User: The target is an ASCH domain-containing protein from Streptomyces.

Target sequence: MSTPALPQGDWIRGISVQQPHLACILTGAKGIENRPKPWSWRGWMLLHAGQRIDQPALRLPLVARTIRGRDLPTGAVVGVARLTGCHQDPDGSPPCTPWAEPGRWHLELADVQALALPIPARGQLGPWKPTEDLVAQVRQQLPDLRP

Starting minibinder: QKHFSKKDVKKIFNKVEEFARKELGDEKQAKKVSAIGKKILKASSDKDDLEIVNPKKRKMVIGDIEEIIDYLVNNGAPDDLIEELEDLLAYVKQ

Model: All structures and binding outcomes here are predictions from modeled complexes, not measurements.

User: Characterise the effect of the binder mutations Q29D/K39E on binding.

Model: Favourable: predicted binding improves, making this the current lead. In the binder's second helix, D29 keeps the hydrogen bond to the target's L125 backbone and still rests against Q124. K39 sat near the target's equally positive K37, whereas E39 makes no lasting contact. Removing that repulsion may help, though the mutations aren't tested separately.

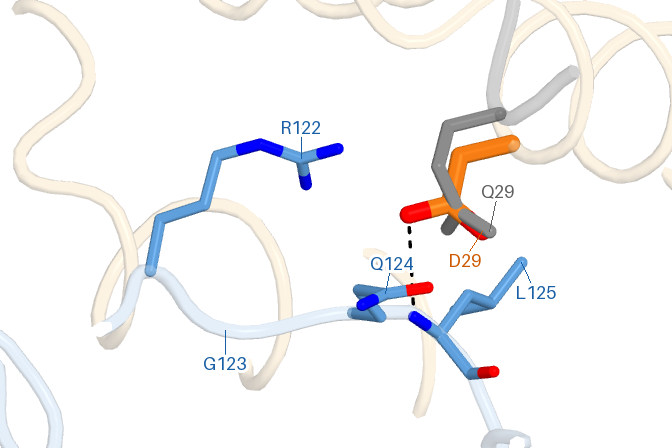
Q29D beside target R122 to L125, with the old side chain gray, the new one orange and target residues blue. In every panel, a dashed line is a polar contact in that particular model; a bond that most other predictions lack is treated as absent in the text.

User: Does E67A/D79Q hurt or help the current lead?

Model: It hurts badly in the prediction. E67, in the third helix, forms a salt bridge with target K37 and leans on L125; alanine only grazes P36 and L125. In the fourth helix, Q79 reduces D79's salt bridge with target R52 to a hydrogen bond. Either lost charge pair could be responsible.

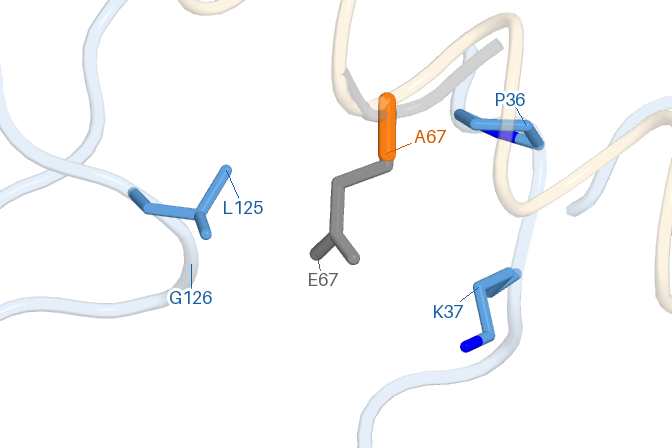
E67A with target P36, K37, L125 and G126.

User: Does P78G make the binder stickier?

Model: No, it is predicted to be about equally sticky, so P78 stays. Neither residue at this loop position keeps hold of the target, which probably explains the tolerance.

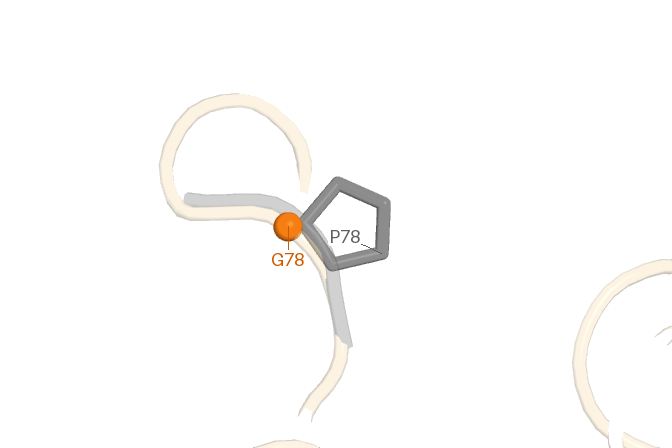
P78G, with no target residue close enough to draw.

User: Is binding impaired by N75V?

Model: Not at all; predicted binding is enhanced, and this becomes the current lead. N75, at the end of the third helix, hydrogen-bonds to the backbone of target G123. Valine gives that up and only brushes Q51 and G123, so the contacts don't explain the gain.

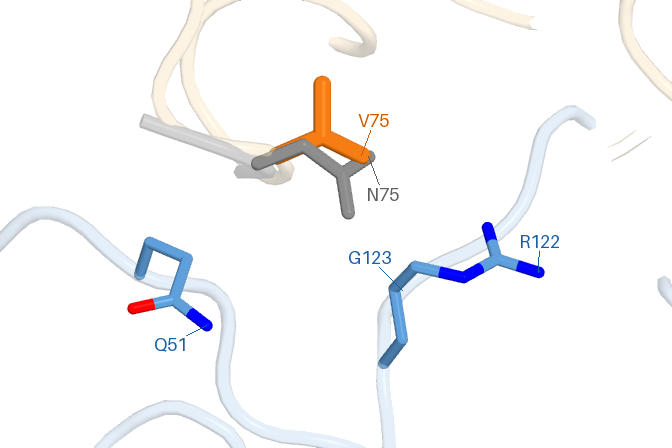
N75V near target Q51, R122 and G123.

User: What would you anticipate from D29F/Y71M?

Model: A steep predicted decline, with no reliable placement of the binder. In the current lead, D29 pairs with target R122 and hydrogen-bonds to the L125 backbone, while both D29 and the third helix's Y71 nestle against Q124 and L125. Phenylalanine lacks the charge and methionine the ring, so both may undermine this patch.

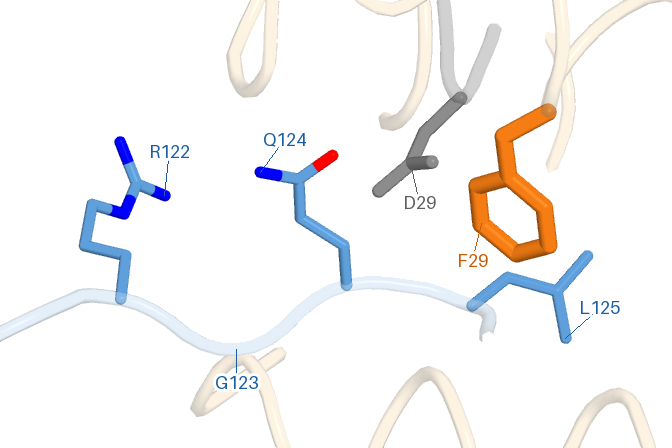
D29F beside target R122 to L125.

User: Should I expect L24M/E67Q/P78V to boost binding?

Model: No, expect a large decline. M24, in the first helix, keeps leucine's contact with target R122 and adds a backbone hydrogen bond, while V78 loses a faint touch on R52. Q67 still lies against target K37 and L125 but cannot form the salt bridge, a plausible though unisolated cause.

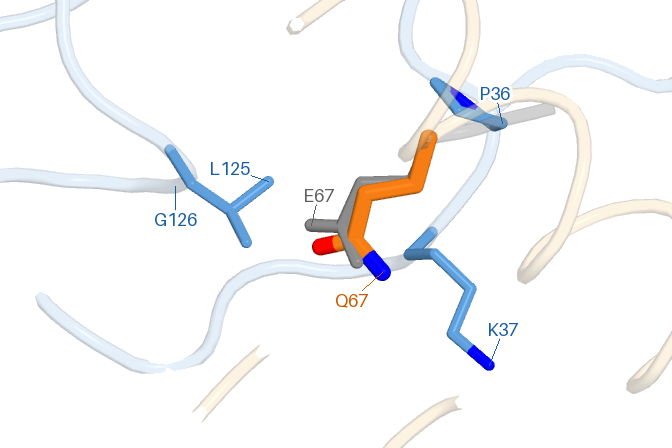
E67Q with target P36, K37, L125 and G126.

User: How does I68M/Y71Q/D79E affect binding?

Model: Unfavourably: predicted binding suffers. M68 loses isoleucine's light touch on target L125. Q71 keeps L125 and hydrogen-bonds to the G126 backbone, but lets go of Q124. E79, though still acidic, no longer forms a salt bridge with target R52. The binder also shifts, and its D26 parts from target R122, so the cause is hard to assign.

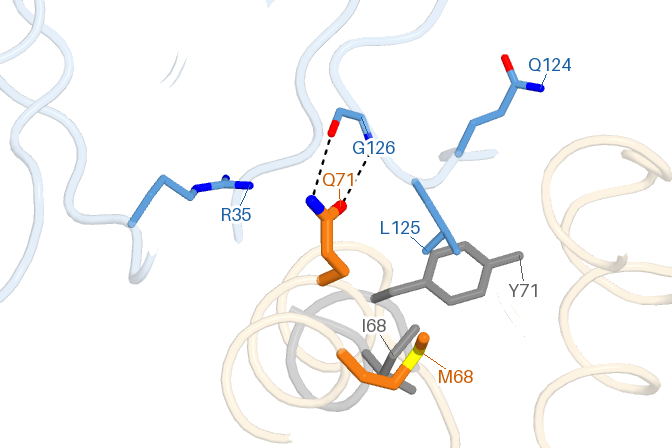
Y71Q and I68M near target R35, Q124, L125 and G126.

User: Say whether V33L/E67Y/D70E hurts or helps.

Model: It hurts, by prediction, despite new contacts. L33 presses more closely on target L125. E70 keeps aspartate's salt bridge with target R104 and also reaches R35 and P36. Y67 hydrogen-bonds to the target's G126 backbone but forfeits the K37 salt bridge. That loss, along with lapsed contacts from binder D29 and K32, may outweigh the additions.

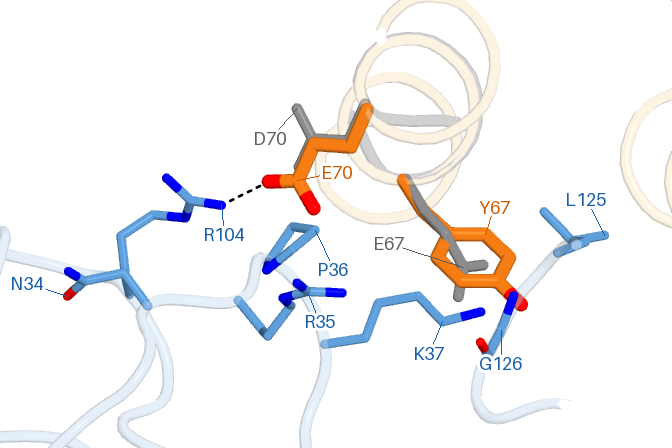
E67Y and D70E among target R35, P36, K37, R104, L125 and G126.

User: Is the binder stickier with I68F/A77D?

Model: No, it is modeled as far less sticky. F68 loses the slight contact with target L125. In the loop after the third helix, A77 hydrogen-bonds through its backbone to target R52; D77 hardly reaches that arginine, despite its complementary charge. The larger side chains may disturb the local shape.

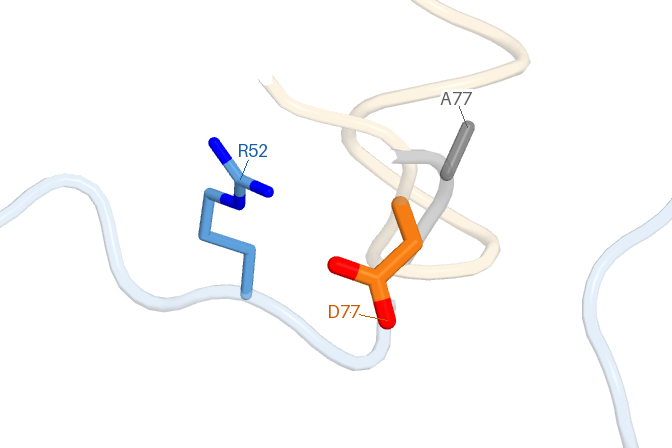
A77D beside target R52.

User: Does V75L impair binding?

Model: No, predicted binding is preserved, and V75 stays. Leucine sits more firmly against target G123. Elsewhere, binder E23 takes over from D26 as the salt-bridge partner of target R122, so gains and losses may cancel.

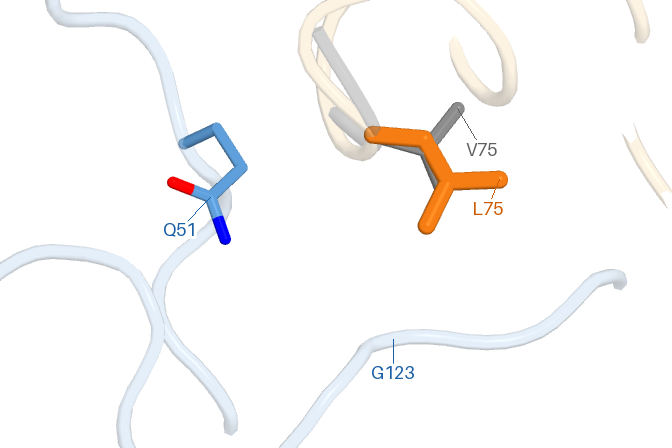
V75L near target Q51 and G123.

User: If you tried G63K, what would you anticipate?

Model: A sharp drop in predicted binding. G63, in the third helix, just skims target P36 and K37, and lysine pushes up against both. It probably crowds a tight spot while bringing positive charge beside K37.

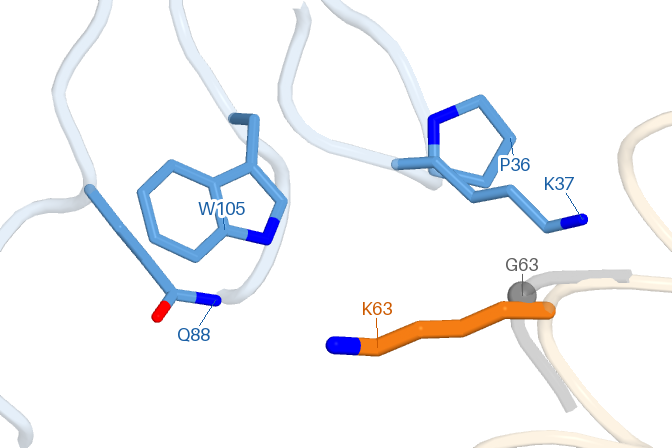
G63K with target P36, K37, Q88 and W105.

User: Is a boost likely from K32Q/E67Y/P78H?

Model: No, a decline is predicted. In the second helix, Q32 still touches target L125 but drops lysine's hydrogen bond to its backbone. Y67 again trades the salt bridge with target K37 for a hydrogen bond to G126. H78 makes no lasting contact, and neighbouring A77 loses its bond to target R52. Every variant replacing E67 fares worse, suggesting its charge matters, though it never changes alone.

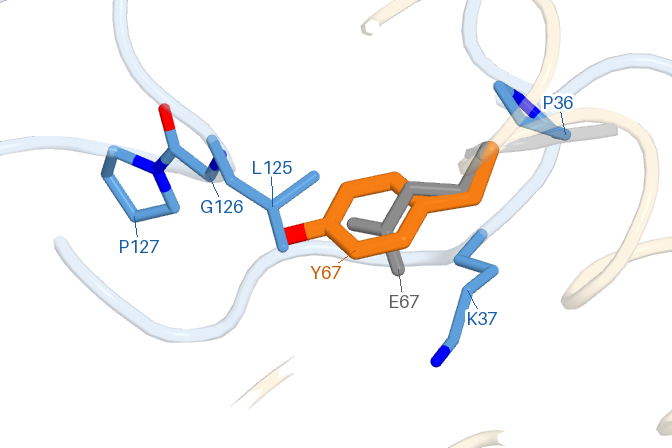
E67Y with target P36, K37 and L125 to P127.

User: Characterise the effect of D29W/V73Q/N74L.

Model: Very unfavourable: predicted binding falls steeply, and the model finds no dependable arrangement. In the current lead's third helix, V73 fits against target Q18 and R52, while N74 contacts G50 and hydrogen-bonds to the S16 and Q51 backbones. Leucine's side chain cannot hydrogen-bond, glutamine makes position 73 polar, and tryptophan replaces D29's charge with bulk. Any of these could be costly.

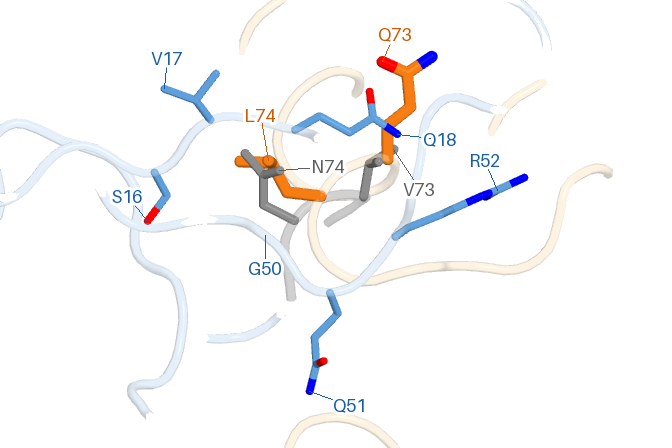
N74L and V73Q beside target S16 to Q18 and G50 to R52.

User: Does Y71Q alone hurt or help?

Model: It hurts predicted binding greatly. Glutamine again gains a hydrogen bond to the target's G126 backbone but leaves Q124, while binder D26 loses target R122 and binder K32 comes away from L125. Tyrosine's broad ring probably seats this target loop for its neighbours. The contacts don't explain why the decline is milder alongside I68M/D79E.

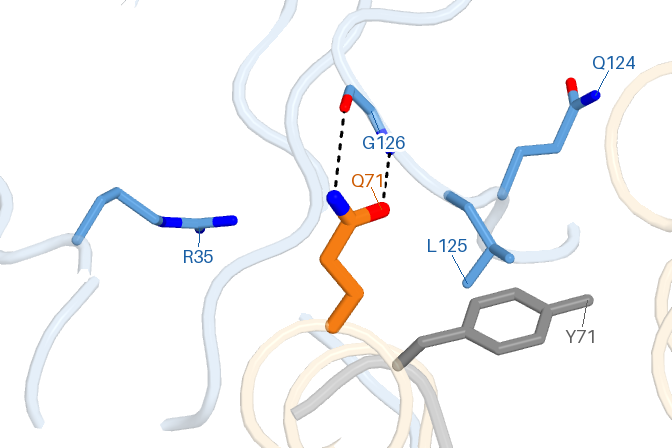
Y71Q near target R35, Q124, L125 and G126.

User: Does K32L/V53T/G76D make the binder stickier?

Model: Yes, it is predicted to be stickier and becomes the current lead. L32 gives up lysine's hydrogen bond but keeps a hydrophobic contact with target L125. Loop position 53 stays out of contact. G76 only grazes target Q51 and R52, whereas D76 settles against both and forms a salt bridge with R52. Binder K28 also gains a hydrogen bond to target Q124. The new charge pair may drive the gain, but no variant isolates it.

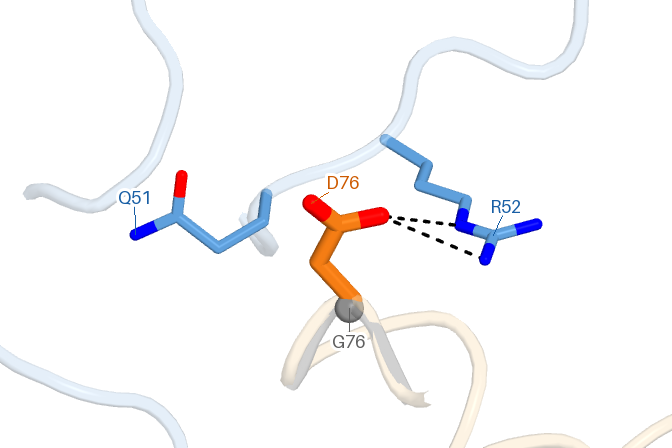
G76D beside target Q51 and R52.

User: Which design is best overall?

Model: That variant, carrying Q29D/K32L/K39E/V53T/N75V/G76D. It has a confidently modeled interface and is predicted to bind far better than the start.

Final sequence: QKHFSKKDVKKIFNKVEEFARKELGDEKDAKLVSAIGKEILKASSDKDDLEITNPKKRKMVIGDIEEIIDYLVNVDAPDDLIEELEDLLAYVKQ

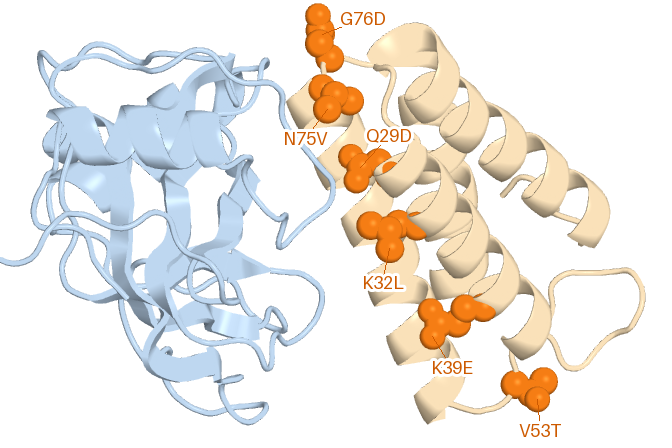
The final complex, with the target pale blue, the binder pale orange and changed side chains as orange spheres.

User: What does this target want from a binder?

Model: The predictions favor acidic side chains facing its basic ones: binder D26 for target R122, D64 and E67 for K37, D70 for R104, and D76 and D79 for R52.

Along the target's R122 to L125 loop, they favor an aromatic Y71, supported by hydrophobic L24 and L32, valine or leucine at 75, and a small, polar D29 bonding to the backbone. Binder V73, N74 and A77 hold the patch around target S16, Q18 and G50 to R52 through close fit and hydrogen bonds to or from backbones.

The clearest things to avoid are lysine at binder position 63 and glutamine at 71. Combined mutations also argue against neutralising E67, altering D79, N74 or A77, and placing large aromatics at 29 or 68. Extra contacts alone do not ensure better predicted binding.